# Designing a minibinder against a nucleotidyltransferase

Our target is a nucleotidyltransferase from Acidobacteriota.

The target sequence, which may be one domain of the protein: MVELARDFDEFFSCLTAHNVEFVIVGAYALAFHGVPRFTGDIDVLIRPNRILQMGVEPVQIHVISSVSGVTWDEAWEGRKVGPWGDHELPFIGRREFIRNKRASGRLKDLADIEALGDDDPASD

The starting binder: GLKKLKNLSVEEVKEVMEEAKGKGFIFLWVPFDKDKNVVVVDVPKDDGRYEPQAKVKFKSDEELDEIVNYAIKVFGKKLLILYDYPQ

Every structure and binding verdict here is a prediction from modeling, not a measurement.

## 1. G76Y and I81L

The G76Y, I81L variant of the binder is predicted to lose a great deal of affinity. In the starting binder, loop residue Gly76 and strand residue Ile81 hydrogen-bond, backbone to backbone, with target Val56 and Gln53 respectively. The variant cannot be placed reliably on the target, so we have no new contacts to read.

Perhaps the loop needs glycine's flexibility, or the strand prefers beta-branched isoleucine. We cannot separate the two, and the starting design remains the running best.

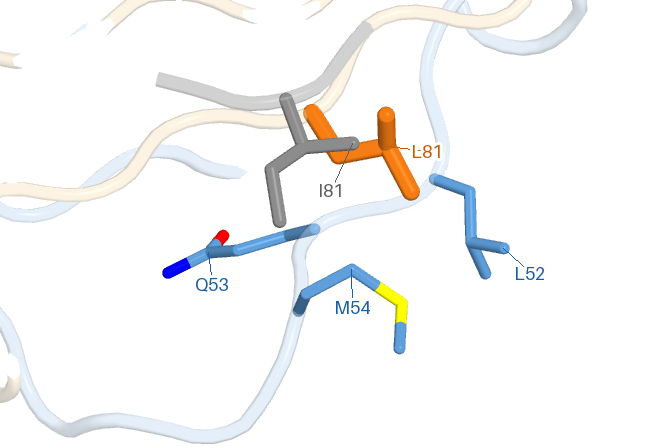
I81L beside target Leu52, Gln53 and Met54, with the old side chain gray, the new one orange and target residues blue. Each close-up shows one of several predicted models, with close polar atoms joined by dashes; only those that persist from model to model count as bonds in the text.

## 2. L80I and Y83W

Together, L80I and Y83W leave the binder about as sticky toward the target in the prediction. Both sit on the binder's fourth strand, which pairs with a target strand. Isoleucine keeps Leu80's contacts with target Phe11, Cys14 and Leu52 but misses Met54. Tryptophan, like Tyr83, hydrogen-bonds to target Ile51 and Gln53, though it no longer packs against the latter. Similar chemistry seems to do a similar job, and we keep neither replacement.

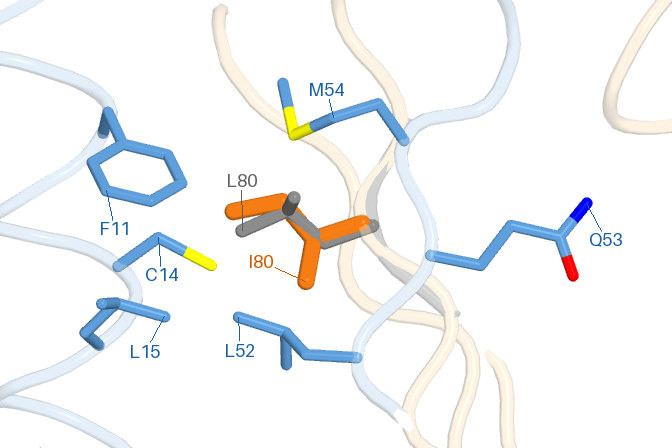
L80I among target Phe11, Cys14, Leu52 and Met54.

## 3. L82F and Q87Y

Consider L82F with Q87Y. Relative to the running best, predicted affinity is essentially neither raised nor lowered. On the binder's pairing strand, Phe82 rests against target Arg50 and Leu52 just as leucine does, so the ring finds no new partner. At the binder's tail, Gln87 only grazes target Arg47 and Asn49, and tyrosine only grazes Asn49 and Arg50. Neither replacement goes forward.

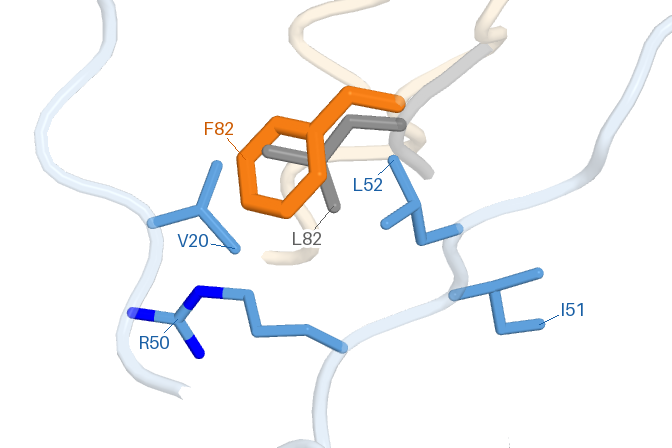
L82F beside target Val20, Arg50, Ile51 and Leu52.

## 4. L82M

As far as predicted binding goes, L82M is neutral. Methionine is more flexible than leucine but similarly nonpolar, and it lies against the same target residues, Arg50 and Leu52. Next door, binder Tyr83 loses its hydrogen bond to target Gln53 at no evident cost, which suggests that this bond contributes little. We stay with the starting design.

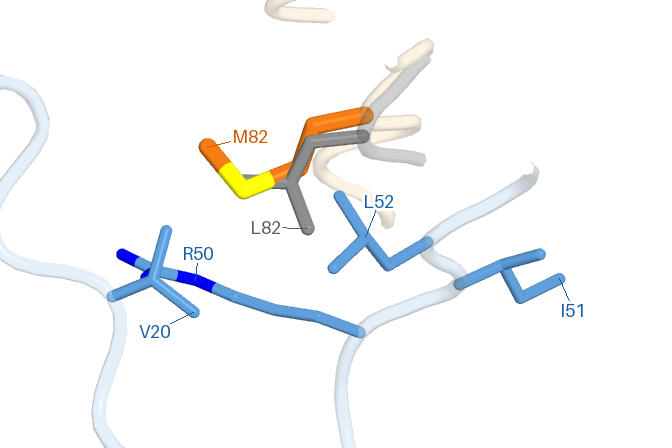
L82M with target Val20, Arg50, Ile51 and Leu52.

## 5. Y85W

If we introduce Y85W, the computed verdict for binding is no real change. Binder Tyr85, in the loop after the pairing strand, makes backbone hydrogen bonds with target Asn49 and leans on Ile51. Tryptophan keeps the Ile51 contact and loses those bonds, while binder Leu80 picks up target Leu15. The changes may offset each other, or may simply matter little. Tyr85 stays.

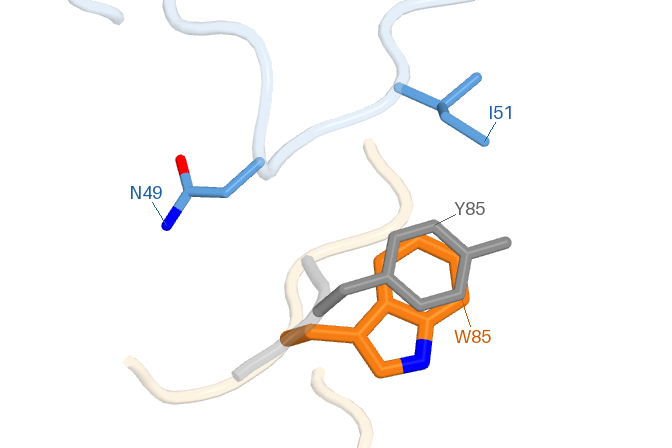
Y85W near target Asn49 and Ile51.

## 6. F27Y and K77E

The F27Y, K77E variant roughly keeps its predicted affinity. On the binder's first strand, Phe27 touches target Cys14, His18 and Val20, and tyrosine gives up Val20. Reversing the charge at binder loop position 77 removes the salt bridge to target Asp7, and the glutamate lies against target Val56 and Pro58 instead. Target Gln53 also loses its packing with binder Ile81 and its hydrogen bond with binder Tyr83.

You might expect a penalty, and the contacts do not explain its absence. We keep neither replacement.

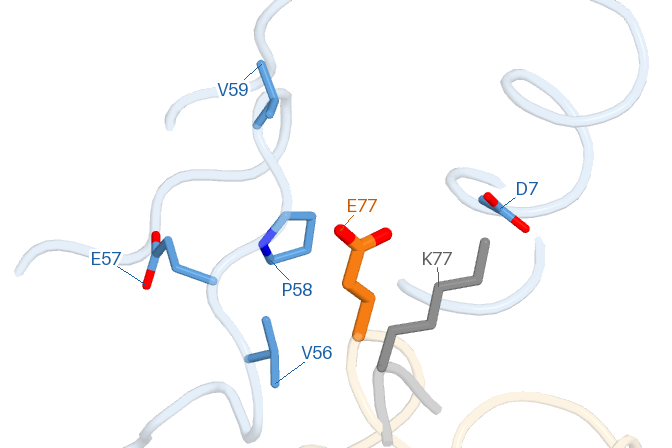
K77E with target Asp7, Val56 and Pro58.

## 7. F27V and D84Y

F27V and D84Y are predicted to make the binder far less sticky toward the target. No dependable bound arrangement emerges, so we can reason only from what is removed. Valine is probably too short to cover target Cys14, His18 and Val20 as binder Phe27 does. On the pairing strand, a neutral tyrosine cannot reproduce binder Asp84's salt bridge to target Arg50. Either loss could be responsible, and both replacements are dropped.

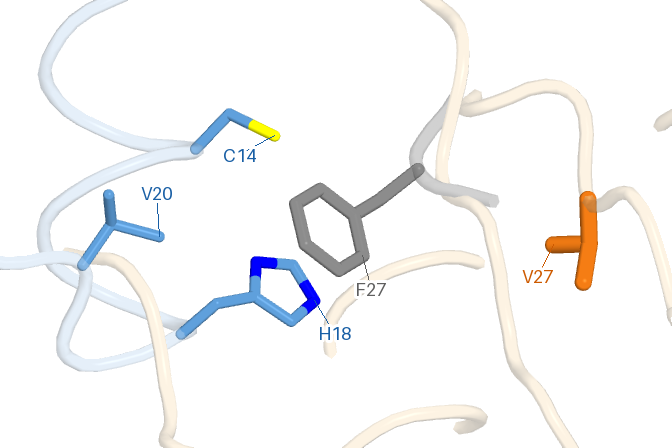
F27V, laid onto the earlier design's pose, beside target Cys14, His18 and Val20.

## 8. L79F and I81E

Now consider L79F with I81E. Relative to the running best, expected affinity is sharply lowered. Binder Leu79 and Ile81 pair their backbones with target Gly55 and Gln53 and also pack against them. How the variant would sit is uncertain. A bulky ring or a new charge might disturb the strand pairing, especially as glutamate favors strands less than isoleucine does, but we cannot single out either. The starting design holds.

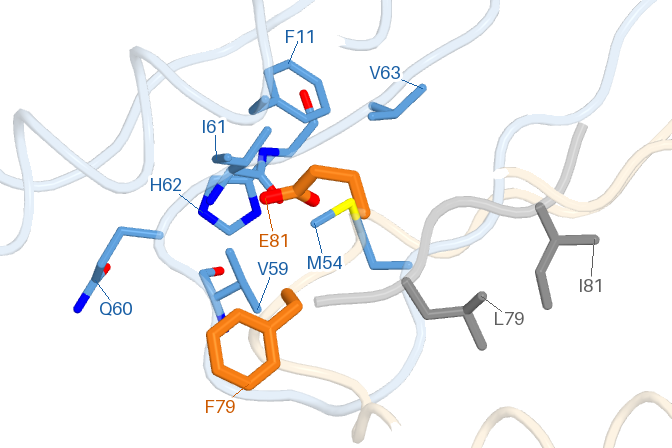
I81E and L79F, laid onto the earlier design's pose, with target Phe11, Met54 and Val59 through Val63.

## 9. Q87E

For binding the target, Q87E comes out neutral in the model. The binder's terminal glutamine only brushes target Arg47 and Asn49, whereas glutamate settles against Asn49 and hydrogen-bonds to it. Why no gain? A chain end is often mobile and exposed, so the new bond may be worth little more than one to water. We leave this replacement behind.

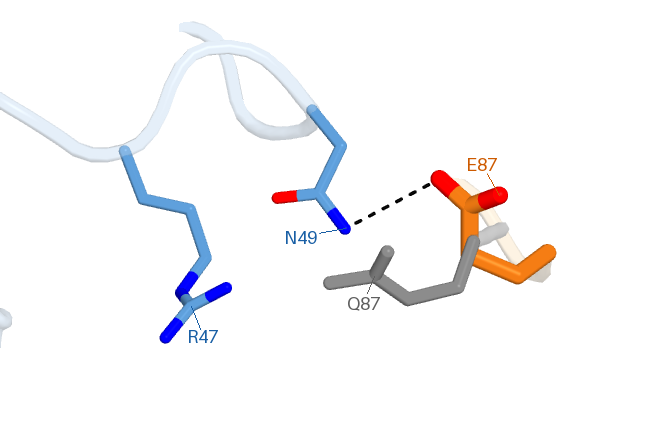
Q87E near target Arg47 and Asn49.

## 10. L82Y

If we introduce L82Y, the predicted verdict is improvement. Binder Tyr82 retains leucine's contacts with target Arg50 and Leu52 and also reaches Val20. Meanwhile, binder Tyr83 lets go of target Gln53, losing both packing and a hydrogen bond.

Recall that phenylalanine and methionine at position 82 neither reach Val20 nor help. A ring alone therefore seems insufficient, and the extra reach of tyrosine's hydroxyl is a plausible explanation. This variant becomes the running best.

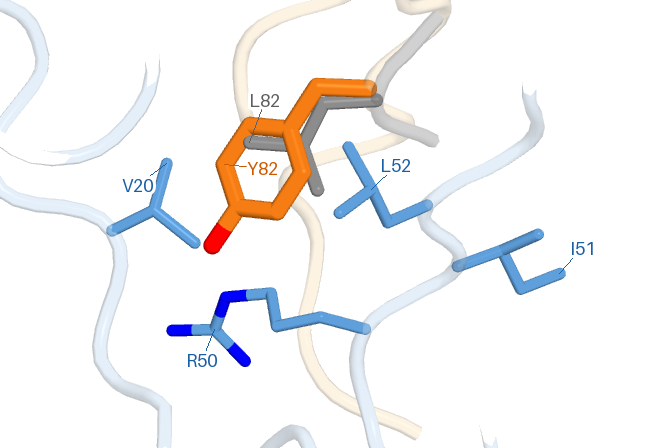
L82Y among target Val20, Arg50, Ile51 and Leu52.

## 11. L80M

The L80M variant is expected to keep about the same affinity. In our new running best, binder Leu80 sits in a hydrophobic patch formed by target Phe11, Cys14, Leu15, Leu52 and Met54. Methionine touches all but Met54. Elsewhere, binder Phe25 gains target Cys14, and binder Gly76 loses its backbone bond to target Val56. As with isoleucine, the patch seems to accept a nonpolar side chain of similar size. We retain leucine.

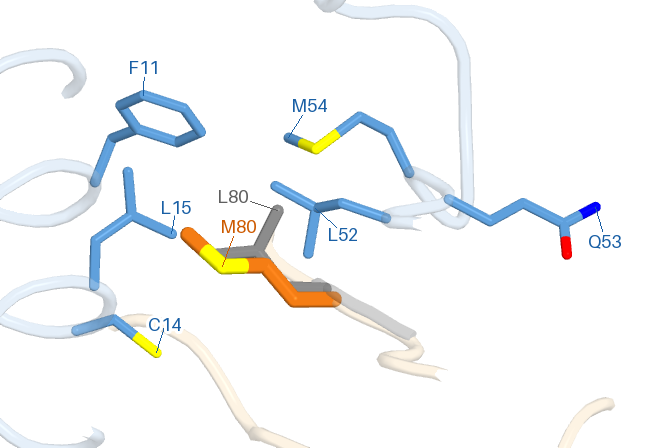
L80M among target Phe11, Cys14, Leu15, Leu52 and Met54.

## 12. F25L and K77R

In the prediction, F25L and K77R render the binder stickier toward the target. Both lie in binder loops. Phe25 contacts target Glu10, Phe11 and Met54, while the smaller leucine rests on Glu10 and Cys14 along the target helix. Arg77 preserves lysine's salt bridge to target Asp7, and binder Leu80 loses touch with target Leu52.

Leucine may fit the helix more comfortably, but the contacts offer no clear explanation, and this variant alone cannot divide the credit. Both replacements join L82Y in the running best.

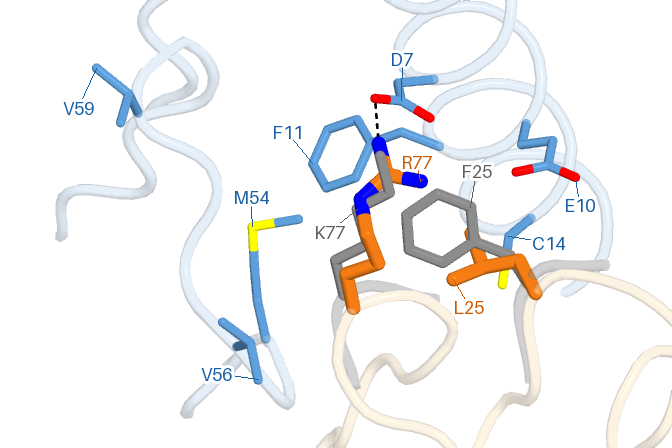
F25L and K77R with target Asp7, Glu10, Phe11, Cys14 and Met54.

## 13. L25A and Y83V

Take L25A with Y83V. Against the running best, computed affinity is greatly lowered. Where binder Leu25 lies against target Glu10 and Cys14, alanine scarcely reaches Glu10. On the binder's strand, Val83 keeps tyrosine's backbone bond and packing with target Ile51, and binder Leu80 gains target Leu15. Lost coverage of the helix is a tempting explanation, but both side chains shrink, so either could matter. We discard the pair.

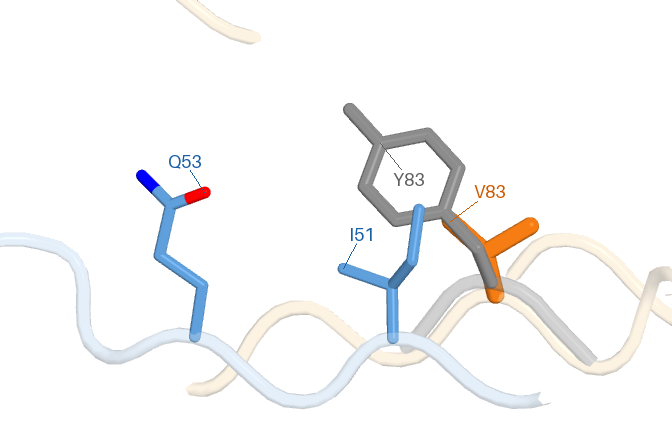
Y83V beside target Ile51 and Gln53.

## 14. D42I and L80Y

As far as modeled binding goes, D42I with L80Y is strongly detrimental. On the binder's second strand, Asp42 hydrogen-bonds to target His18, and isoleucine can only rest against it. Binder Tyr80 keeps leucine's contacts with target Phe11, Cys14 and Met54 and adds Leu15. Binder Arg77, Tyr83 and Tyr85 gain contacts with target Val56, Gln53 and Asn49 respectively, while binder Tyr50 loses target Cys14.

So added contacts need not mean a better fit. The cost may come from losing the His18 bond, or from pushing a large, polar-tipped ring into a hydrophobic patch. Neither replacement is kept.

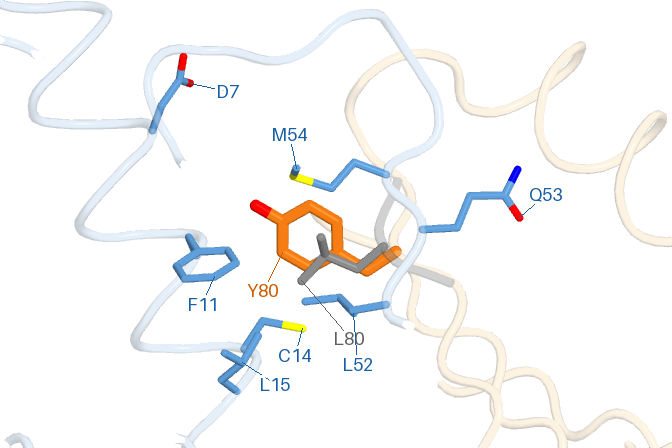
L80Y among target Phe11, Cys14, Leu15 and Met54.

## 15. R77K

If R77K is introduced, the predicted verdict is essentially no change. The restored lysine forms a salt bridge with target Glu3, where arginine pairs with Asp7, so one acidic partner apparently serves as well as another. Since undoing K77R costs so little, F25L probably accounts for most of the gain in variant 12. The running best keeps Arg77.

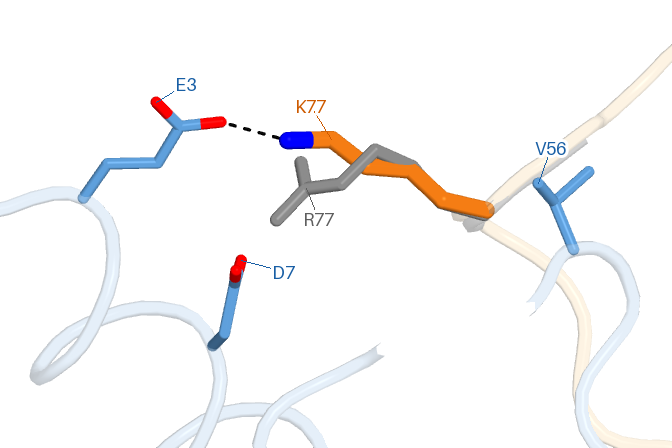
R77K near target Glu3, Asp7 and Val56.

## 16. L25R and R77K

The L25R, R77K variant loses predicted affinity. Binder Arg25 touches target Glu10 and Cys14 as leucine does, and binder Lys77 again trades target Asp7 for Glu3. Binder Leu80 and Asp84 add packing with target Leu52 and Arg50 respectively. These contacts do not account for the decline, but because R77K alone is neutral, suspicion falls on L25R. The running best is unchanged.

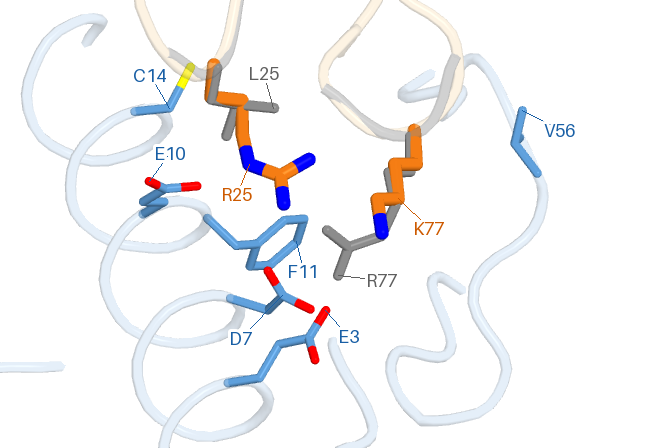
L25R and R77K with target Glu3, Asp7, Glu10 and Cys14.

## 17. L25R

On its own, L25R makes the modeled binder less sticky toward the target. Arginine keeps leucine's contacts with target Glu10 and Cys14, adds Phe11, and forms both a salt bridge with Asp7 and a hydrogen bond to its backbone. Binder Leu80 also regains target Leu52.

Here the loss belongs to one replacement. Stripping water from a long, charged side chain and holding it still may cost more than those contacts repay. We keep Leu25.

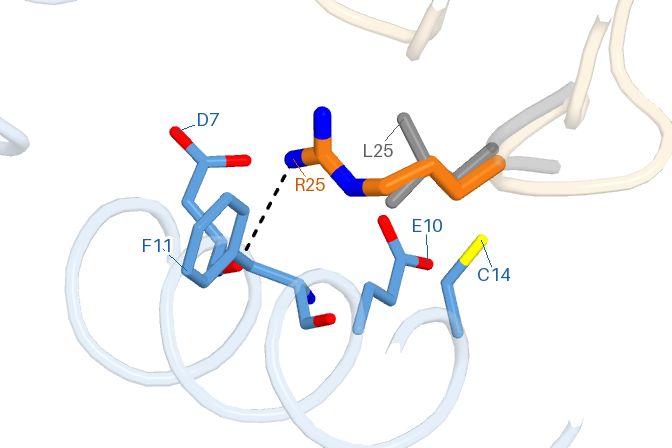
L25R beside target Asp7, Glu10, Phe11 and Cys14.

## 18. D42E and I72F

Consider D42E with I72F. Relative to the running best, predicted affinity is lowered. Binder Glu42 preserves aspartate's hydrogen bond to target His18, and Phe72, on the binder's second helix, meets target Gly55 as isoleucine does. The losses appear elsewhere: binder Phe27, Leu79 and Ile81 stop packing against target Val20, Gly55 and Gln53 respectively. Both new side chains are larger, so either might nudge the surfaces apart. We keep neither.

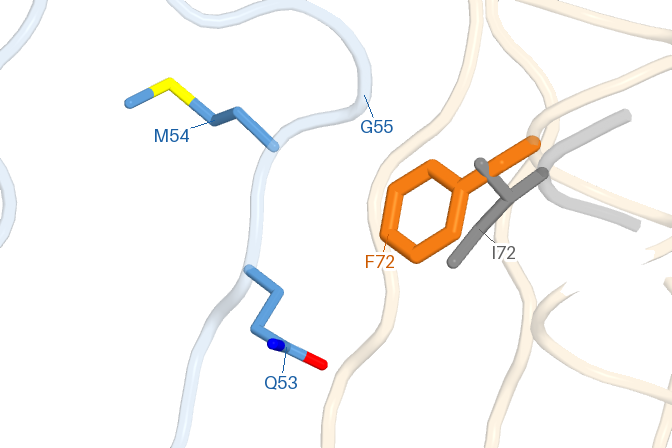
I72F near target Gln53, Met54 and Gly55.

## What this target wants

The overall best design carries F25L, K77R and L82Y: GLKKLKNLSVEEVKEVMEEAKGKGLIFLWVPFDKDKNVVVVDVPKDDGRYEPQAKVKFKSDEELDEIVNYAIKVFGRKLLIYYDYPQ

It is predicted to bind far better than the starting design, and its interface is modeled with confidence.

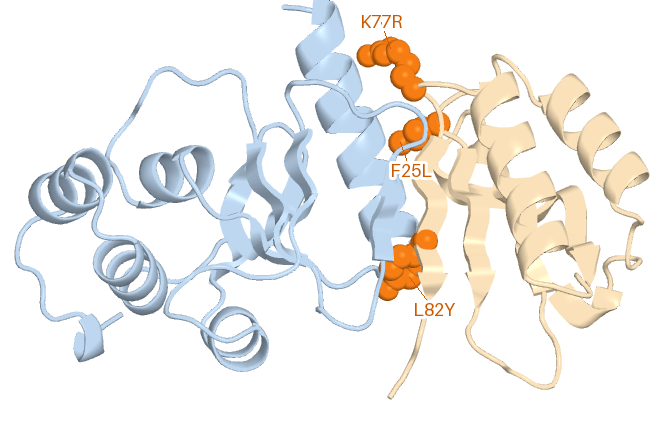
The whole final complex, with the target pale blue, the binder pale orange and the side chains changed by F25L, K77R and L82Y as orange spheres.

The predictions favor a binder strand whose Leu79, Ile81 and Tyr83 pair with the backbone of target Gly55, Gln53 and Ile51. Between them, binder position 80 suits a medium-sized nonpolar side chain facing target Phe11 and Cys14, and position 82 does best with tyrosine, which reaches target Val20.

Along the target helix, the favored binder has leucine at 25, the aromatic Phe27 and Tyr50 around target Cys14 and His18, and a short hydrogen-bonding partner for His18 in Asp42. Binder Arg77, Lys78 and Asp84 complement the charges of target Asp7, Glu10 and Arg50, although position 77 appears tolerant, as do 85 and 87.

The predictions argue against arginine at binder position 25. More tentatively, because these changes come only in pairs, they discourage very small side chains at 25, 27 or 83, bulky rings at 72, 76, 79 or 80, and replacing Asp42, Ile81 or Asp84. Overall, they seem to favor a comfortable fit around an intact strand pairing over simply adding contacts.